User: How does this antibody Fv sit on its target, a Bacillus phosphotransferase?

Target: IIHRDMHLSNVIFKYNEFQGFIDFELLERNVRVFDLCYCCTSILSELYSDEELRRKWQHIISKIFEGYNKQNILMKEELQSIWYVMLSIQVIFITYFVQLKDLLKLNEEMFFWIFANKETIEELIESSVQI

Starting design: VH: EVHLQQSGPELVKPGASVKMSCKTSGYNFDRFDMHWMKQSHGKSLEWIGGIGLIYDKITYNQKFKVRATLTVGRSSSTAYMDLRSLTSEDSAVYYCVRTAGGTELGLAVWGAGTTVTVSS VL: DIVLTQSPGSLTVSLGQRATISCRASESSDNYPGSYVHWYQQKPGQSPKLLIYRASNLEFGIPARFNGSGSGTDFALTINPVEADDVATYFCQQSHLRRVTFGGGTKLEIK

Model: It lies across a mostly helical surface. Heavy-chain CDR-H2 meets target K76, L79 and Q80, while CDR-H1 and CDR-H3 reach Q130. Light-chain CDR-L3 faces the acidic E119, E123 and E126.

The structures, and whether binding rises or falls, are computed predictions that no measurement has confirmed. Numbering is sequential along each chain, and residues without a chain label are the target's. Each trial modifies the template, the best design so far.

User: The first trial changes heavy-chain G to A at position 52 and G to I at position 102. The former grazes E126, and the latter's backbone hydrogen-bonds to Q130. What happens?

Model: The variant is far inferior by the score, so the template stays. No reliable pose emerges. One or both sites may lack room for a side chain.

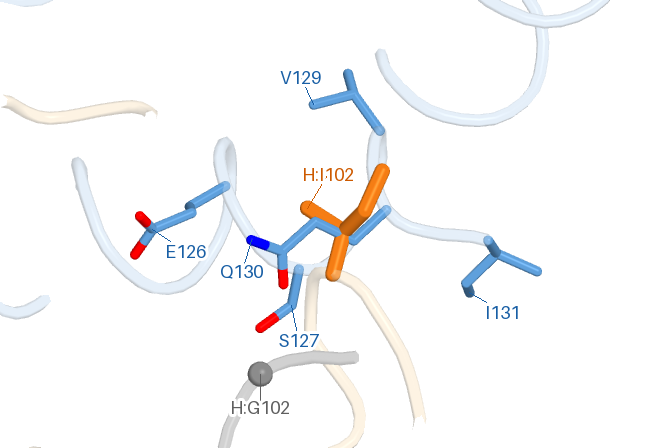
Heavy-chain G to I at position 102 is overlaid on the earlier pose near S127 and Q130, with the old residue gray, the new orange and the target blue. The close-ups each come from a single predicted structure, whose polar contacts are dashed; the text follows the consensus of the predictions, so the two can differ.

User: What about heavy-chain Y to F at position 55 with light-chain R to W at position 98? The tyrosine lies against L79, Q80, E122 and E126 and hydrogen-bonds to L79's backbone. The arginine salt-bridges E126.

Model: By the score this is far superior, and it becomes the template. Phenylalanine gives up the hydrogen bond but adds I125 to its packing. Tryptophan spreads over E119, E122, E123 and E126, hydrogen-bonding to E126. Broader packing probably outweighs the lost polar contacts, though this trial cannot divide the credit.

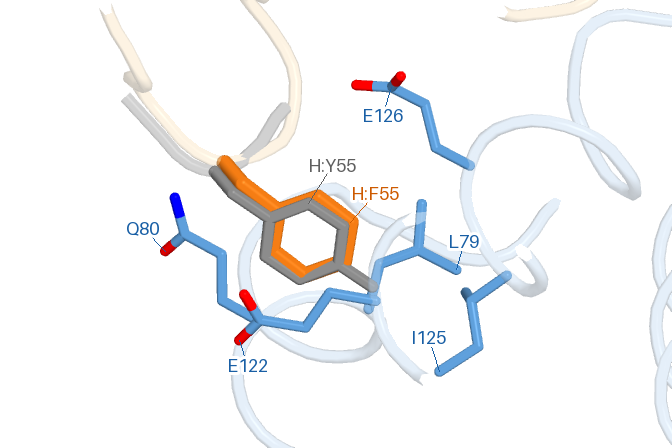
Heavy-chain Y to F at position 55 is shown with L79, Q80 and I125.

User: Next come heavy-chain A to G at position 100, which has no steady contact, and light-chain N to S at position 31, which grazes R55.

Model: The pair is superior by the score, and both changes join the template. The glycine brushes Q130, the serine makes no lasting contact, and heavy-chain G101 gains a backbone hydrogen bond to Q130. A more flexible CDR-H3 may settle more easily.

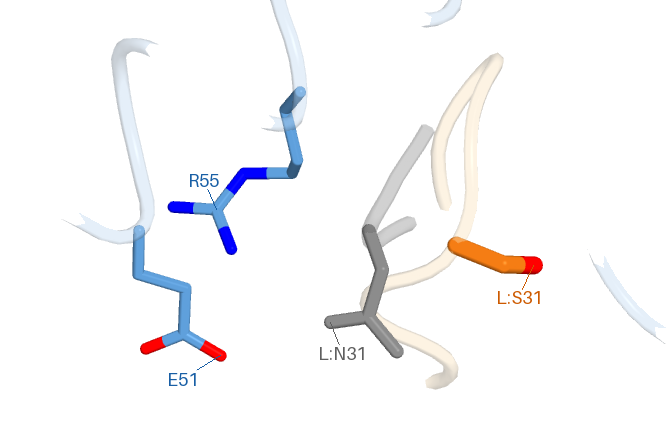
Light-chain N to S at position 31 appears near E51 and R55.

User: Suppose heavy-chain G to D at position 100, beside Q130, accompanies light-chain L to V at position 97. The leucine rests on E119, its backbone bonded to E123.

Model: That is far inferior to the template by the score. Aspartate still brushes Q130, but valine only skims E123. Heavy-chain G101 loses its Q130 bond and heavy-chain K57 its E119 salt bridge. Valine may be too short, or aspartate may disturb its loop.

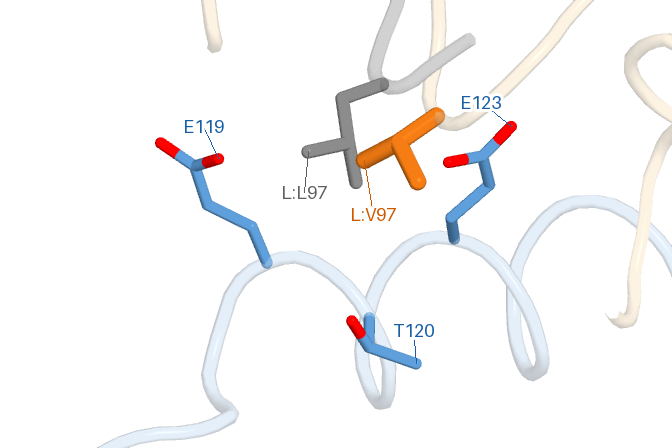
Light-chain L to V at position 97 is drawn with E119, T120 and E123.

User: And heavy-chain D to Q at position 33 with K to N at position 57? The aspartate hydrogen-bonds to Q130 near the like-charged E126, and the lysine pairs with E119.

Model: The result is far inferior by the score. Glutamine bonds to S127 and asparagine to E122, but the E119 salt bridge goes, as does the one between heavy-chain D56 and K76. Those losses plausibly outweigh any relief from repulsion.

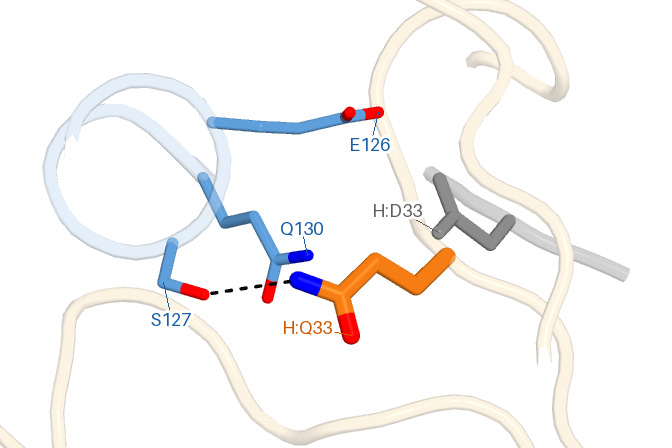
Heavy-chain D to Q at position 33 is shown beside E126, S127 and Q130.

User: Consider heavy-chain I to V at position 54 and F to Y at position 55. Both old residues touch L79, and the phenylalanine also reaches I125.

Model: By the score, the variant is far inferior. Valine keeps L79 and adds E126. Tyrosine regains its bond to L79's backbone but loses I125, suggesting that a hydroxyl keeps the ring from seating fully.

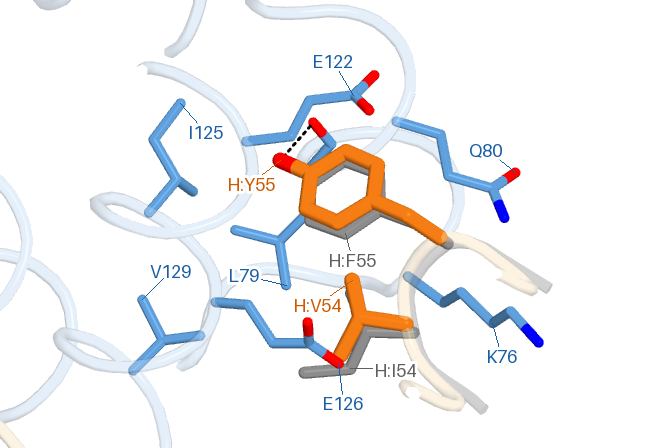
Heavy-chain I to V at position 54 and F to Y at position 55 appear with L79, I125 and E126.

User: How about heavy-chain G to E at position 100, next to Q130, with light-chain Y to F at position 32? In the template, this CDR-L1 tyrosine lies against Q58, H59 and L124 and hydrogen-bonds to H59.

Model: It is inferior by the score. Phenylalanine keeps the packing and adds S62 but loses the hydrogen bond. Glutamate finds no steady partner, and the Q130 bond shifts from heavy-chain G101 to heavy-chain G102. Either disturbance could be responsible.

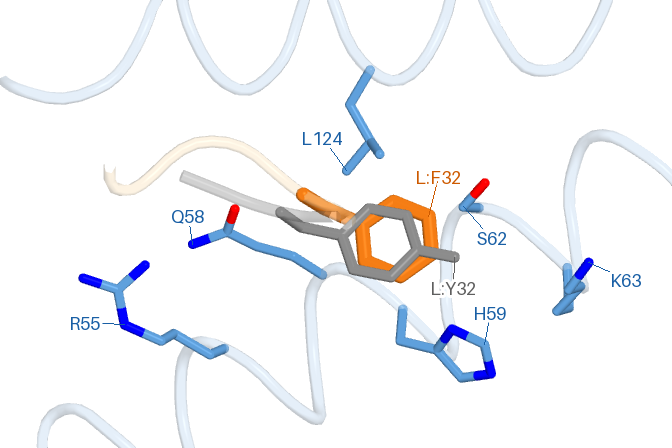
Light-chain Y to F at position 32 is shown among Q58, H59, S62 and L124.

User: What if heavy-chain L to I at position 53 comes with I to L at position 54? Their backbones bond to K76 and Q80 respectively, and the isoleucine touches L79.

Model: The swap is far inferior by the score. The new leucine keeps L79 and Q80, but the new isoleucine disengages. K76 trades heavy-chain D56 for heavy-chain D30 as its partner, and CDR-H1 loses bonds to N69 and Q130. Moving a side-chain branch may reshape the loop.

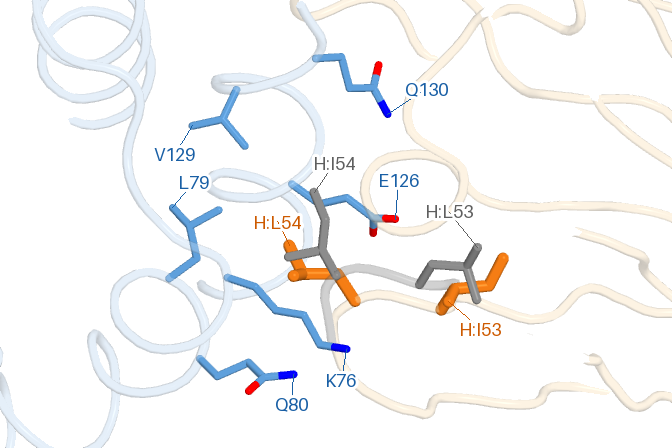
Heavy-chain L to I at position 53 and I to L at position 54 appear near K76, L79 and Q80.

User: Take heavy-chain R to T at position 31 and D to Q at position 56. The arginine bonds to N69, L74's backbone and Q130, and the aspartate to K76 and Q80.

Model: This design is far inferior by the score. It has no dependable pose, so the cause is uncertain, but threonine lacks arginine's reach and glutamine cannot form a salt bridge.

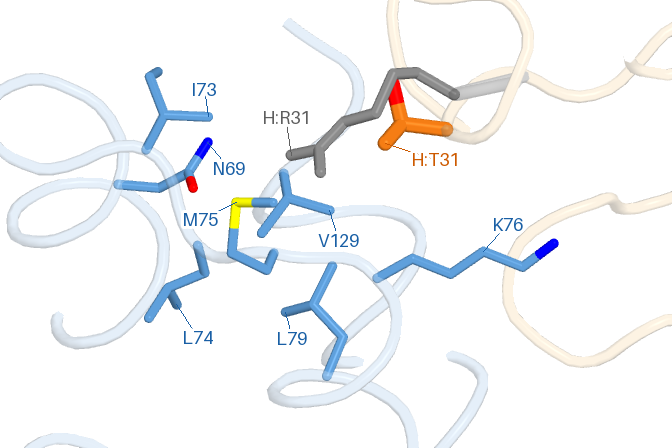
Heavy-chain R to T at position 31 is drawn with N69 and L74.

User: What comes of heavy-chain G to R at position 52, which grazes E126, and light-chain Y to I at position 32, which covers Q58, H59 and L124?

Model: A design far inferior by the score. Arginine salt-bridges E119, E122 and E126, and isoleucine touches Q58 and T120. However, light-chain L97 and light-chain W98 lose their packing against E119, so the arginine may compete with CDR-L3.

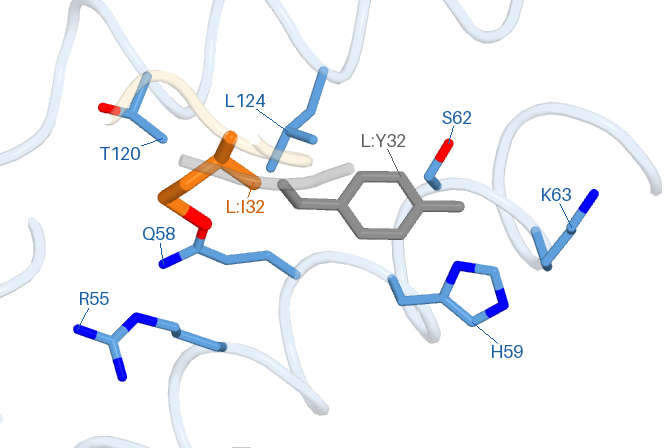
Light-chain Y to I at position 32 appears with Q58, H59, T120 and L124.

User: Now heavy-chain F to R at position 32 and G to S at position 102. The phenylalanine rests on Q130, and the glycine skims S127.

Model: Together they are far inferior by the score. Arginine hydrogen-bonds to Q130 and serine brushes it, while heavy-chain D33 and heavy-chain G101 lose their bonds there. The new contact seems to displace an existing network.

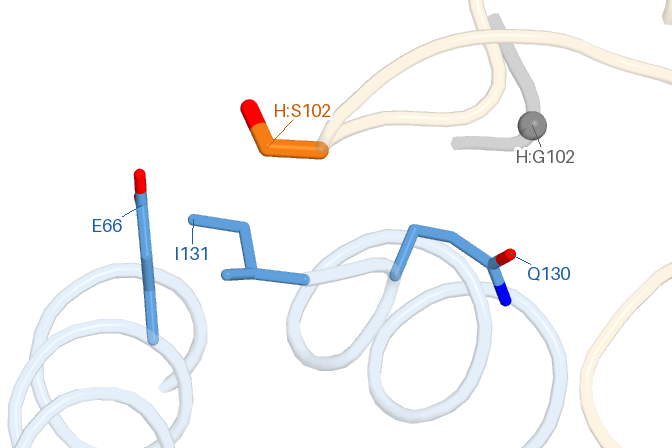
Heavy-chain G to S at position 102 is shown near Q130 and I131, with the old binder overlaid on the new pose.

User: How do heavy-chain L to I at position 105 and light-chain W to R at position 98 fare? The leucine grazes I131, and the tryptophan spans E119, E122, E123 and E126.

Model: They are inferior by the score. Isoleucine makes no steady contact, and arginine salt-bridges E119 and E126. The glutamates may favor a broad ring against their carbon chains over an opposite charge, though the accompanying change clouds that reading.

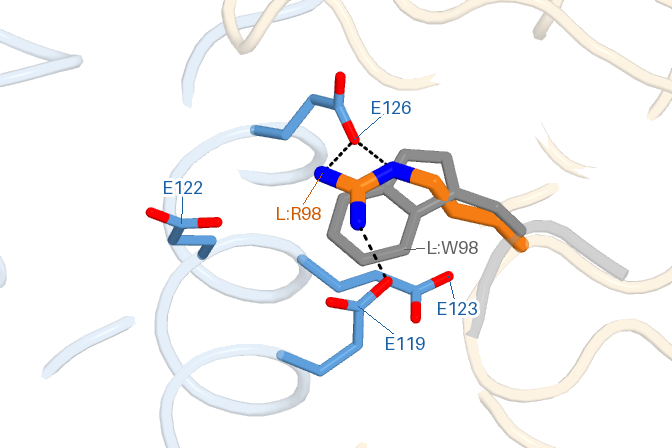
Light-chain W to R at position 98 is drawn with E119, E122, E123 and E126.

User: And heavy-chain L to E at position 105, by I131, with light-chain L to N at position 97, which rests on E119?

Model: By the score, that combination is far inferior. Glutamate has no lasting partner. Asparagine hydrogen-bonds to E119, but light-chain W98 loses packing there, as does light-chain Y32 at Q58 and H59. Leucine may help position both loops.

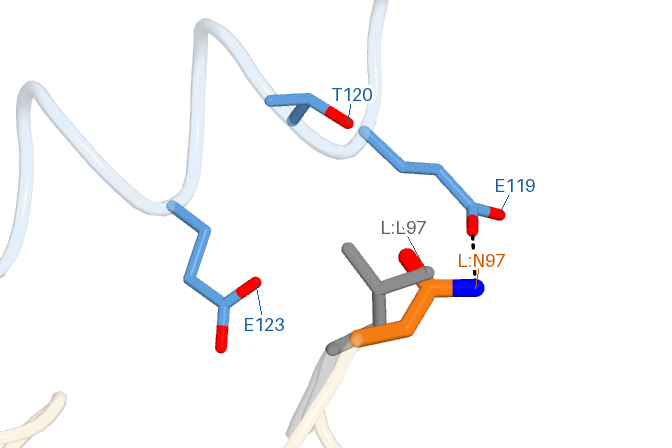
Light-chain L to N at position 97 appears beside E119, T120 and E123.

User: Consider heavy-chain F to R at position 55 with light-chain Y to L at position 32. The first ring's contacts include L79 and I125, and the second's Q58, H59 and L124.

Model: The variant is far inferior by the score. Arginine pairs with E119, E122 and E126 but leaves L79 and I125, while leucine retains only H59. Salt bridges apparently fail to repay the lost aromatic packing.

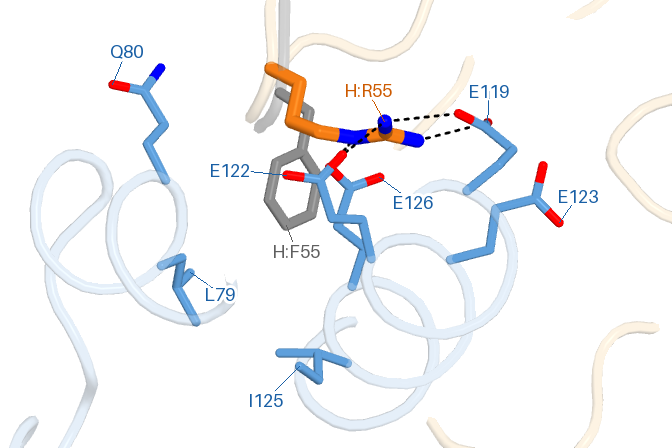
Heavy-chain F to R at position 55 is shown with L79, E119, E122, I125 and E126.

User: What about heavy-chain D to M at position 33 and D to H at position 56? The first bonds to Q130 near E126, and the second holds K76 and Q80.

Model: This is inferior by the score. Both replacements only brush those neighbors. Removing the repulsion near E126 probably does not offset the lost hydrogen bonds and salt bridge.

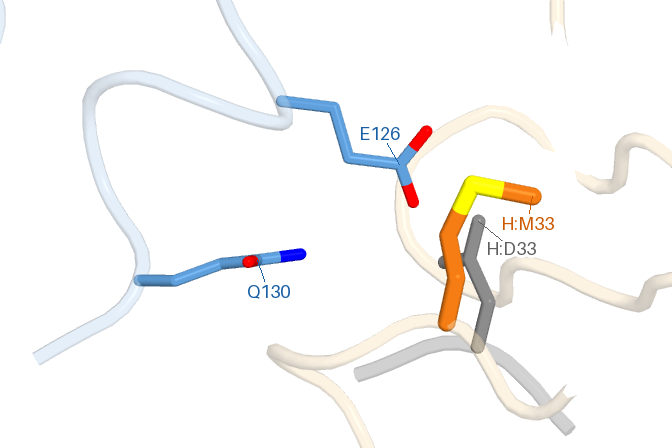
Heavy-chain D to M at position 33 appears with E126 and Q130.

User: Suppose heavy-chain F to Y at position 55, against L79 and I125, joins light-chain Y to N at position 32, against Q58, H59 and L124.

Model: The pair proves far inferior by the score. Tyrosine again bonds to L79's backbone and misses I125, while asparagine has no steady contact. Reduced packing at both sites is a likely cause.

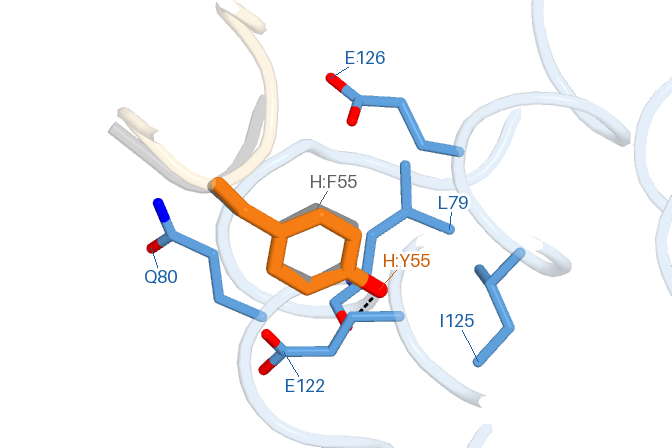
Heavy-chain F to Y at position 55 is drawn beside L79, Q80 and I125.

User: And heavy-chain F to I at position 55 with G to V at position 102? The ring covers the patch around L79 and I125, and the glycine grazes S127.

Model: It is far inferior by the score, with no trustworthy pose to explain why. Isoleucine may cover too little surface, or valine may crowd CDR-H3.

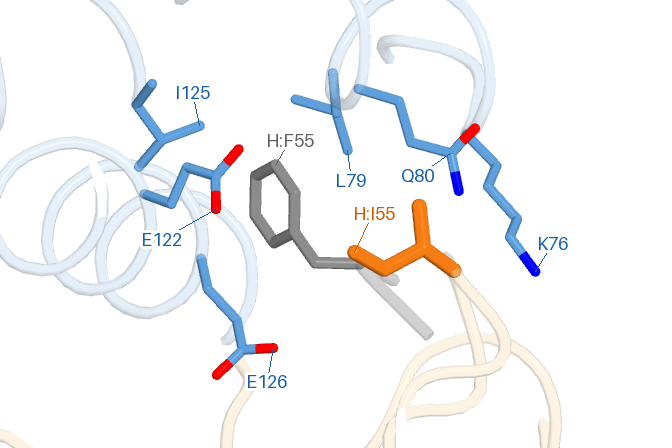
Heavy-chain F to I at position 55 is overlaid on the earlier pose near L79 and I125.

User: Which design is best overall?

Model: The template from the third trial, which is far superior to the start by the score and has a confidently predicted interface. It carries heavy-chain Y to F at position 55 and A to G at position 100, plus light-chain N to S at position 31 and R to W at position 98.

Final design: VH: EVHLQQSGPELVKPGASVKMSCKTSGYNFDRFDMHWMKQSHGKSLEWIGGIGLIFDKITYNQKFKVRATLTVGRSSSTAYMDLRSLTSEDSAVYYCVRTGGGTELGLAVWGAGTTVTVSS VL: DIVLTQSPGSLTVSLGQRATISCRASESSDSYPGSYVHWYQQKPGQSPKLLIYRASNLEFGIPARFNGSGSGTDFALTINPVEADDVATYFCQQSHLWRVTFGGGTKLEIK

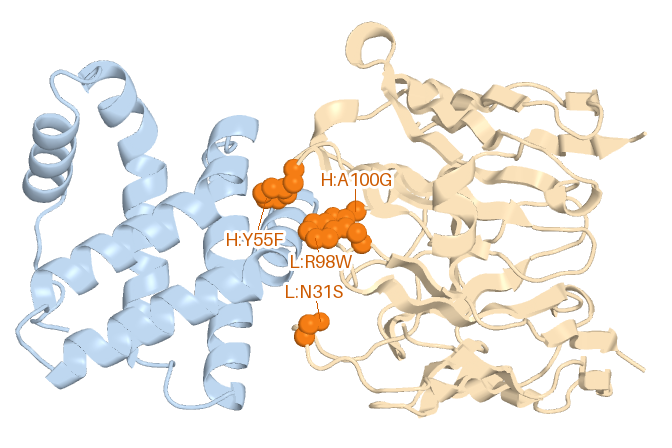
The final complex shows the target in pale blue and the binder in pale orange, with side chains that differ from the start as orange spheres.

User: What does this target want from a binder?

Model: Changes come in pairs throughout, so single-position lessons are inferences. The predictions favor aromatic packing: heavy-chain F55 against L79 and I125, light-chain W98 across the glutamates, and light-chain Y32 at H59, with nonpolar light-chain L97 alongside E119.

They also favor keeping the polar anchors: heavy-chain R31 at N69 and L74, heavy-chain D33 at Q130, heavy-chain D56 at K76 and heavy-chain K57 at E119. Q130 appears best served by heavy-chain F32 and glycines at heavy-chain positions 100 to 102.

The predictions argue against adding side chains at heavy-chain positions 52 and 102, putting acids at heavy-chain position 100, altering the shapes of heavy-chain L53 and heavy-chain I54, or trading rings for arginine simply because the target surface is acidic.